Q: The target is adenylate kinase from Aciduliprofundum: MRVVAAGVPGVGKTSILNEVAKRSRYPIVNYGTLMFEMAQAEGLVNDRDEMRKLPVSTQRDLQRRAAEEIAKMNDVIVDTHLTIKTPAGYFPGLPKWVLDAMKPEMIVVIEASAAEIFERRKRDATRKRDFEGIEDIEEHLKVNRYTAFACSIYTGATVLILKNNEGELEKAVDRFMGALK

The starting minibinder is: SDNLSPEERAVMDRLDDLAATGEFADFVARAGGDPTADEVELWALAIEAAQRNEDFHDRLWFLIHFYGPH

Structure prediction before any mutation:
Amino acid sequence: MRVVAAGVPGVGKTSILNEVAKRSRYPIVNYGTLMFEMAQAEGLVNDRDEMRKLPVSTQRDLQRRAAEEIAKMNDVIVDTHLTIKTPAGYFPGLPKWVLDAMKPEMIVVIEASAAEIFERRKRDATRKRDFEGIEDIEEHLKVNRYTAFACSIYTGATVLILKNNEGELEKAVDRFMGALK
Amino acid sequence: SDNLSPEERAVMDRLDDLAATGEFADFVARAGGDPTADEVELWALAIEAAQRNEDFHDRLWFLIHFYGPH
Repeated sequence: MRVVAAGVPGVGKTSILNEVAKRSRYPIVNYGTLMFEMAQAEGLVNDRDEMRKLPVSTQRDLQRRAAEEIAKMNDVIVDTHLTIKTPAGYFPGLPKWVLDAMKPEMIVVIEASAAEIFERRKRDATRKRDFEGIEDIEEHLKVNRYTAFACSIYTGATVLILKNNEGELEKAVDRFMGALK
Repeated sequence: SDNLSPEERAVMDRLDDLAATGEFADFVARAGGDPTADEVELWALAIEAAQRNEDFHDRLWFLIHFYGPH
């Protein structure tokens, strides 16, 4: 099946996906990495930095072709965003053209308590999220659920919500594995 | 080629400059937390452009997924 996996920053998505990849036949596909691999295989770029130098029409063609490659896969987990929070509102990670081309069958929303996400973000010295409070994180968690259901209505995909609170990694992985076919 | 207006292209050039200097990932990561006033303005212009122009939207999506945080 074609699966999309998403969660707010600090939810532990990478840890869950790494364990699922070890225990299943499902490759984890990052959309940007797929575009780079396609461009590199076609001799368009030699390294990732050259991707931004491609003509816009070539970038758009790679975006479309990457989604078409995902749609041909019988078993795949796409690592992506449901939404990106901005000061001007939430930007969609799965716009209509992506959903139409990719044809996901399940959307996995990875969550943790807003308090745990807040503490995890504070420990991560590489992040610049000093003032996003627990209530703002709670909002983003809800917006991701709402967006997942909007994608579900549009595509017919199911929604699976996985909790990854402290000490729950193994349980979350087991639930993810149990939903894969 | 893209169908960006001169104003939309000016906004996109500012976003491309952030990608060129390696600053785009921090620009996206800061957006949900404590962005600068200039970052708030740039996001407002970028979101408005993406709502009005599909080519702008698709290129912004590309920058986020390729040069954004993981």

A: All structures and binding outcomes here come from computed models of the complex, not from measurements.

Q: What happens on changing valine 40 to glutamate, in the binder's third helix?

A: Predicted affinity stays about the same, so the parent sequence stands. Both side chains rest against the target's Pro87, and glutamate's carbon stem may be enough to preserve that contact.

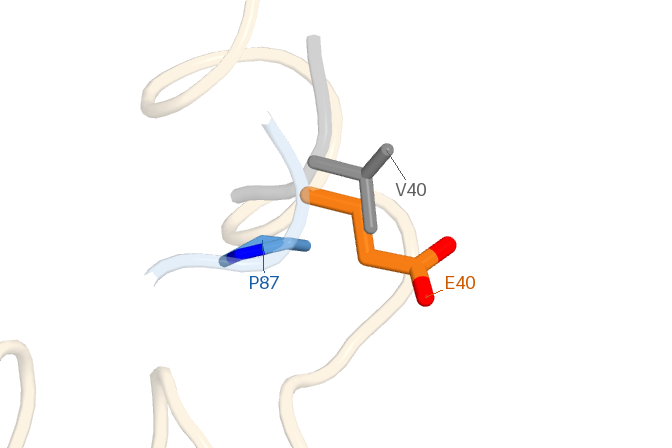
Valine 40 to glutamate, with the old side chain gray, the new one orange and the target's Pro87 blue. The close-ups each come from a single predicted structure, whose polar contacts are dashed; the text follows the consensus of the predictions, so the two can differ.

Q: And phenylalanine 66 to valine, in the fourth helix?

A: Computed binding goes up sharply, and this mutant becomes the parent sequence. The phenylalanine lies against the target's Gly32, Phe36, Arg48 and Met51, whereas valine keeps Met51 and makes a backbone hydrogen bond to Arg48. The binder's Asp16 also gains a salt bridge with target Arg52, and its Tyr67 meets target Asp49. A smaller side chain may let this end of the helix settle better.

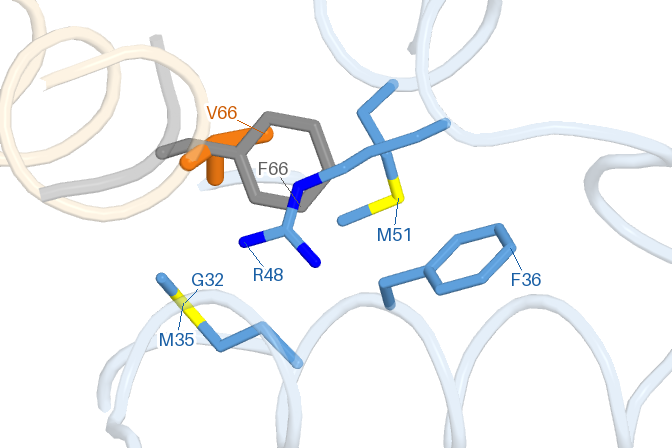
Phenylalanine 66 to valine, with the target's Gly32, Met35, Phe36, Arg48 and Met51.

Q: What about alanine 31 to valine with glycine 33 to lysine, both in the second helix?

A: Predicted affinity is lower, and neither is kept. Position 31 trades the target's Thr86 for Arg121, while position 33 goes from grazing target Glu132 to a hydrogen bond between its backbone and that of Asp130. The new partners suggest a shifted fit, though neither change can be blamed alone.

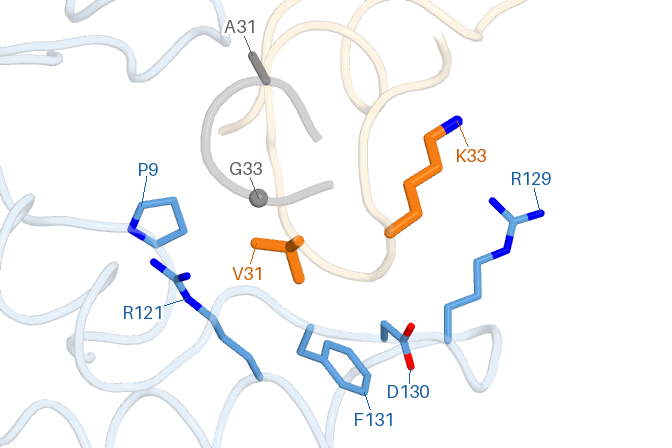
Alanine 31 to valine and glycine 33 to lysine, with the old binder overlaid on the new pose near target Arg121 and Asp130.

Q: How does aspartate 34 to glutamate fare, in the following loop?

A: Computed binding holds level, and the change is dropped. A faint contact with the target's Asp130 becomes an equally faint one with Phe131. Contacts appear elsewhere, including binder His65 with target His81, without evident benefit.

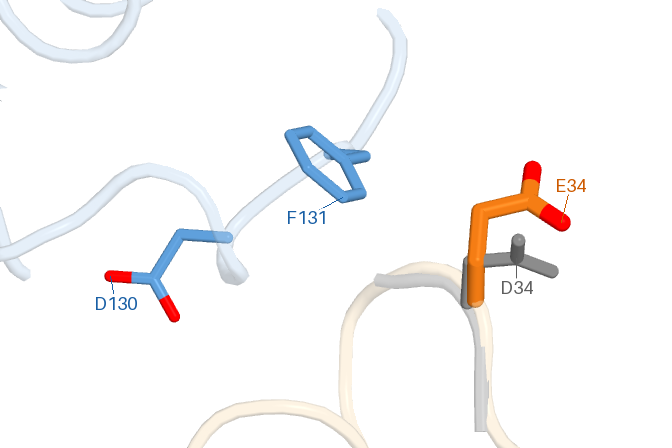
Aspartate 34 to glutamate, beside the target's Asp130 and Phe131.

Q: And alanine 29 to glutamate, in the second helix?

A: Predicted affinity hardly moves, so alanine stays. Neither side chain has a lasting contact with the target, which probably explains the indifference.

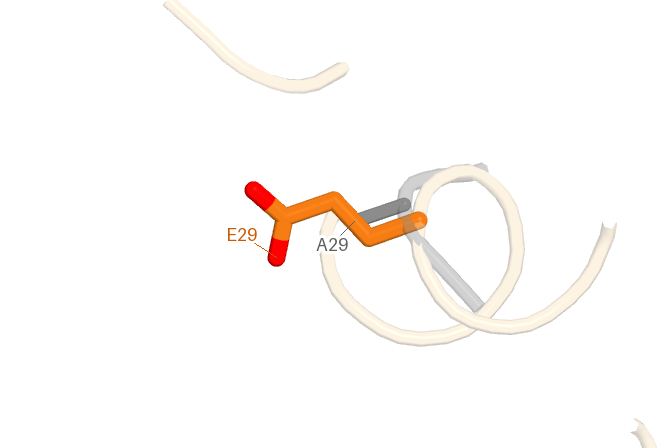
Alanine 29 to glutamate, with no target residue near enough to draw.

Q: What does alanine 31 to isoleucine do?

A: Computed binding goes down steeply, and the mutant is discarded. Isoleucine keeps the target's Thr86 and adds Pro87. Elsewhere, binder Arg59 gains a hydrogen bond to the backbone of target Arg52, and binder His57 loses target Pro95. These contacts do not explain so large a drop, but together with the valine mutant it suggests that position 31 has little room for branched side chains.

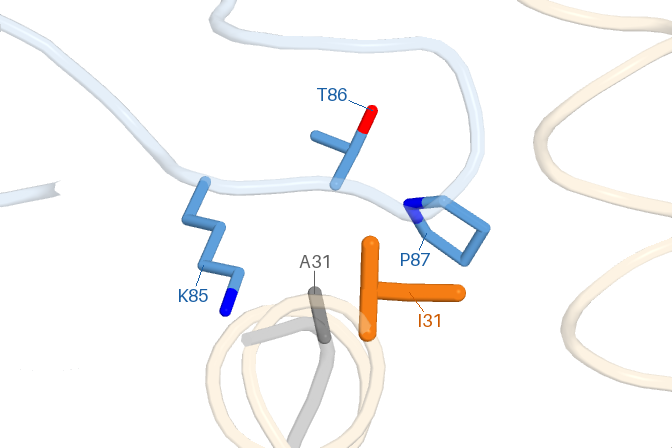
Alanine 31 to isoleucine, with the target's Lys85, Thr86 and Pro87.

Q: What about histidine 57 to phenylalanine, in the fourth helix?

A: Predicted affinity is higher, making this the parent sequence. Histidine touches the target's Phe91 and Pro95, and phenylalanine keeps both while adding Pro92. A fully nonpolar ring plausibly suits this patch of aromatic and proline rings better than a polar one.

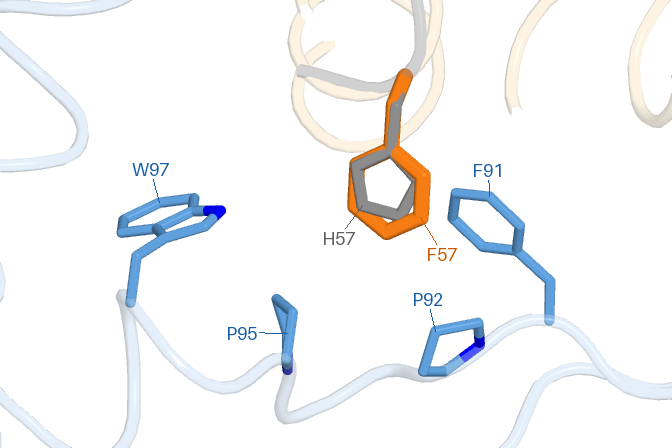
Histidine 57 to phenylalanine, among the target's Phe91, Pro92, Pro95 and Trp97.

Q: In the same helix, how about phenylalanine 62 to lysine with histidine 65 to tyrosine?

A: Computed binding goes down, so both are dropped. Lysine hydrogen-bonds to the target's Gln63 but gives up Met35 and Met51, and binder Asp58 loses its backbone bond to Gln63. Tyrosine retains histidine's hydrogen bond to target Thr80 and adds others to the backbones of His81 and Gly93. Placing a charge near the methionines may outweigh those gains, but the two effects cannot be separated.

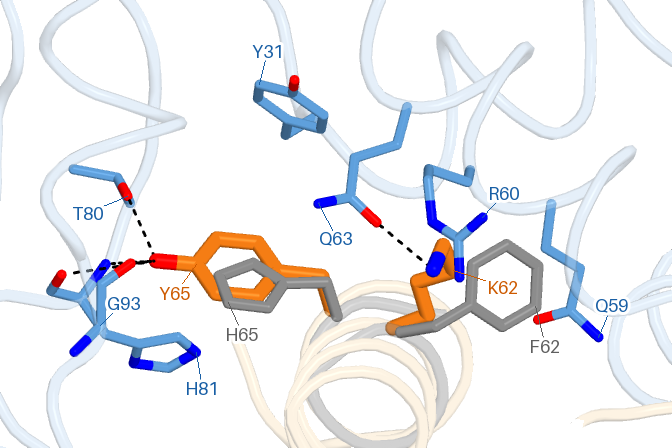
Phenylalanine 62 to lysine and histidine 65 to tyrosine, with target residues including Gln63, Thr80, His81 and Gly93.

Q: And isoleucine 47 to glutamate, in the third helix, with phenylalanine 62 to glutamine?

A: This pair has lower predicted affinity and is not kept. Position 47 loses the target's Phe91, keeps Ala88 and gains a hydrogen bond to Thr86. Glutamine lets go of target Met35 and Met51 and bonds to Gln63. Both changes sacrifice nonpolar contact, so either could be responsible.

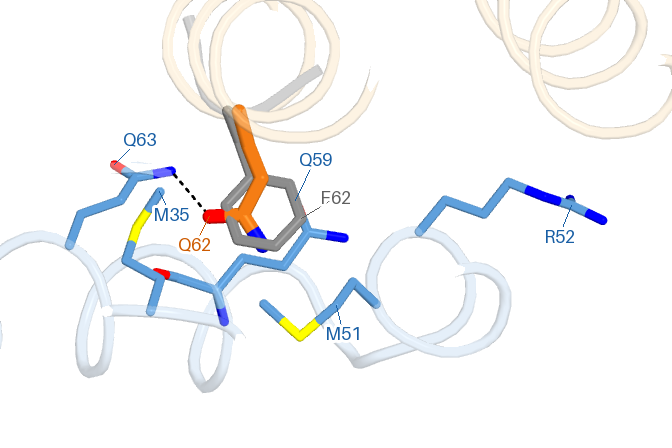
Phenylalanine 62 to glutamine, with the target's Met35, Met51, Arg52, Gln59 and Gln63.

Q: What does alanine 29 to glutamate do in the current parent sequence?

A: Computed binding is essentially unchanged, and alanine remains. Here alanine skims the target's Asp130, while glutamate forms a salt bridge with Arg127. The attraction may only repay the cost of taking water away from the charges.

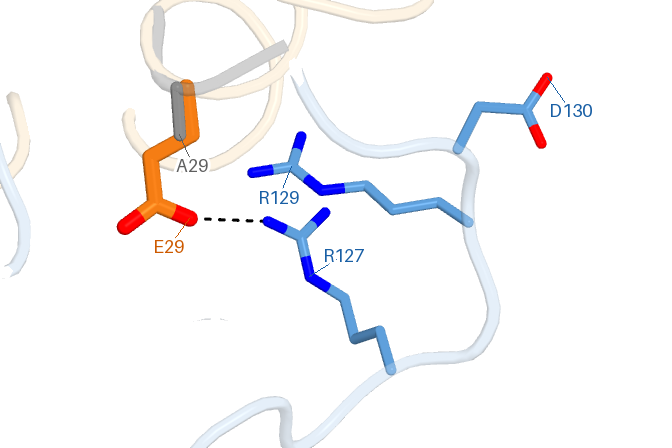
Alanine 29 to glutamate, near the target's Arg127, Arg129 and Asp130.

Q: How about aspartate 58 to alanine with phenylalanine 62 to glutamine?

A: Computed binding goes up, and both enter the parent sequence. Alanine replaces a salt bridge to the target's Arg60 with simple contact and keeps the backbone bond to Gln63. Glutamine gives up the ring's methionine contacts but hydrogen-bonds to target Gln63 and the Met51 backbone.

Nearby, binder Glu54 picks up a salt bridge to Arg60 and binder Trp61 reaches target Met35, so neighbours seem to cover what is lost. The gain belongs to the pair, since neither change appears alone.

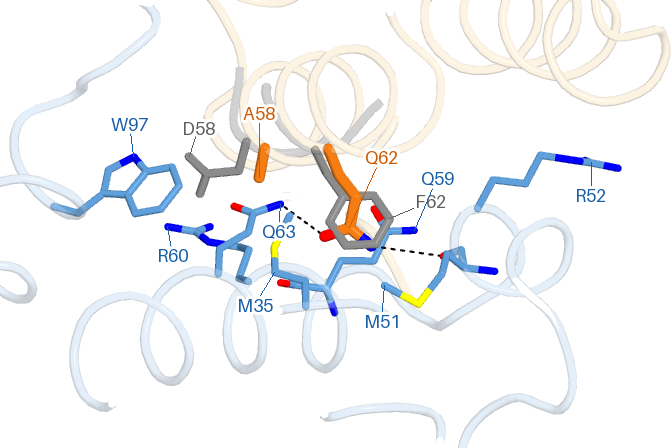
Aspartate 58 to alanine and phenylalanine 62 to glutamine, with target residues including Met35, Met51, Arg60 and Gln63.

Q: At the binder's N-terminus, what about serine 1 to leucine with aspartate 2 to phenylalanine?

A: Predicted affinity is lower, so the parent sequence stays. Asp2 touches the target's Val56 and Ser1 just brushes it, while neither replacement finds a stable partner. Binder Gln62 gains target Met35 but loses its bond to Met51. The added greasy side chains apparently have nothing to bury against.

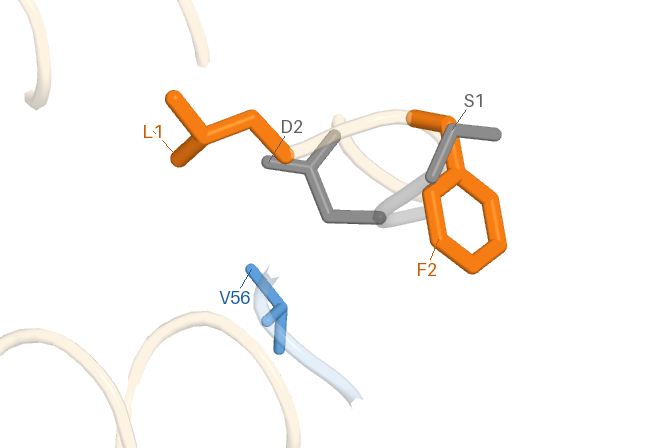
Serine 1 to leucine and aspartate 2 to phenylalanine, with the target's Val56.

Q: And aspartate 2 to proline alone?

A: There is no clear shift in computed binding, and the change is not adopted. The contact with target Val56 and the bond from binder Gln62 to target Met51 vanish here too, so those losses alone probably do not explain the previous mutant.

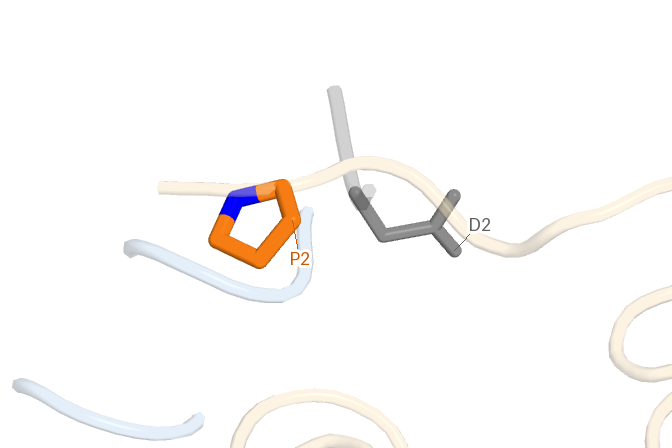
Aspartate 2 to proline, with the old binder overlaid on the new pose and no target residue close enough to show.

Q: What about aspartate 16 to lysine, in the first helix, with valine 66 to isoleucine?

A: Computed binding goes down, and neither is retained. Position 16 only grazes the target's Arg52 either way, though lysine brings a like charge near it. Isoleucine keeps valine's contacts and adds target Gly32 and Met35, while binder Gln62 loses its Met51 bond. Crowding at 66 would fit the earlier phenylalanine result, but lysine may contribute.

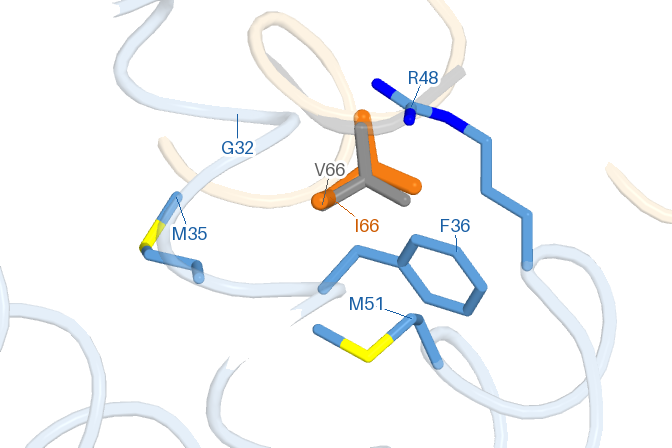
Valine 66 to isoleucine, with the target's Gly32, Met35, Phe36, Arg48 and Met51.

Q: How does alanine 19 to arginine, in the first helix, fare with glutamate 54 to isoleucine, in the fourth?

A: The mutant has lower predicted affinity and is set aside. Alanine hardly reaches the target's Asp49 and Arg52, whereas arginine forms a salt bridge with the first and leans on the second. Isoleucine touches target Arg60 and Trp97 but forfeits glutamate's salt bridge to Arg60. That bridge may matter with binder Asp58 gone, although this pair does not isolate it.

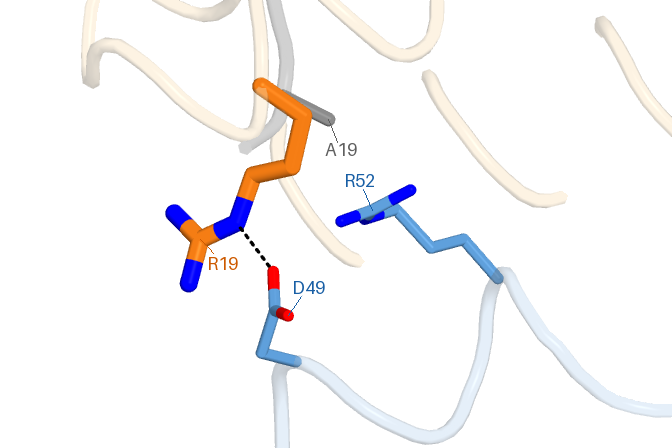
Alanine 19 to arginine, beside the target's Asp49 and Arg52.

Q: And arginine 30 to aspartate, in the second helix, with proline 35 to threonine, in the following loop?

A: Predicted affinity is much the same, so neither is carried forward. Aspartate replaces a like-charge approach to the target's Arg127 with salt bridges to Arg127 and Arg129, while threonine loosens the contact with target Pro87. The effects may cancel, or both may be small.

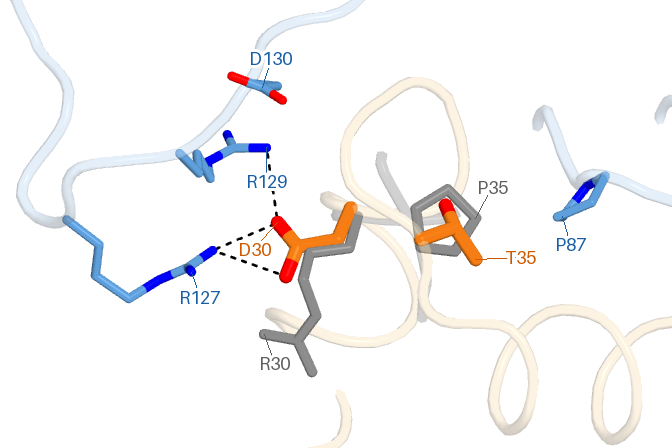
Arginine 30 to aspartate and proline 35 to threonine, with the target's Pro87, Arg127, Arg129 and Asp130.

Q: Which design comes out best overall?

A: It combines histidine 57 to phenylalanine, aspartate 58 to alanine, phenylalanine 62 to glutamine and phenylalanine 66 to valine. Its predicted affinity is far higher than at the start, and its interface is modelled with confidence.

Its sequence is: SDNLSPEERAVMDRLDDLAATGEFADFVARAGGDPTADEVELWALAIEAAQRNEDFFARLWQLIHVYGPH

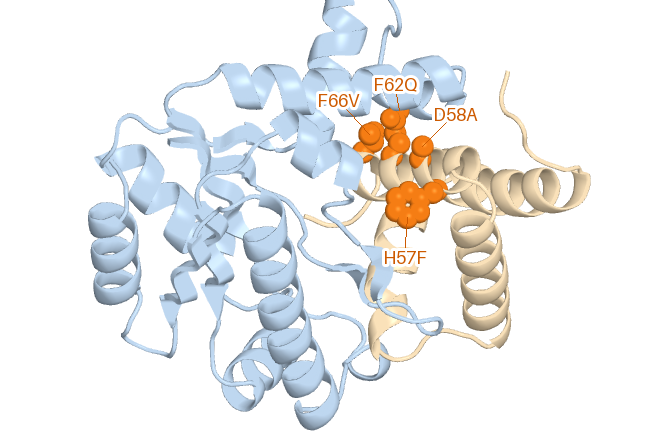
The final complex, with the target pale blue, the binder pale orange and side chains that differ from the start as orange spheres.

Q: What does this target want from a binder?

A: The predictions favor an interface carried by the binder's fourth helix. Its nonpolar Phe57, Leu60, Trp61 and Ile64 gather around the target's Phe91, while Trp43 and Ile47 from the third helix cover target Thr86 to Ala88. The binder's Gln62, His65 and Tyr67 supply hydrogen bonds, and its acidic Glu54 and Asp55 pair with target Arg60.

The clearest preferences are a compact valine at 66 and a nonpolar ring at 57, with alanine at 58 and glutamine at 62 favored as a pair. The models argue against bulk at 31 and 66. Less certainly, because the changes come in pairs, they disfavor charge at 47 or 62, losing the acid at 54 and a greasy N-terminus. Extra salt bridges from the second helix bring no clear predicted gain.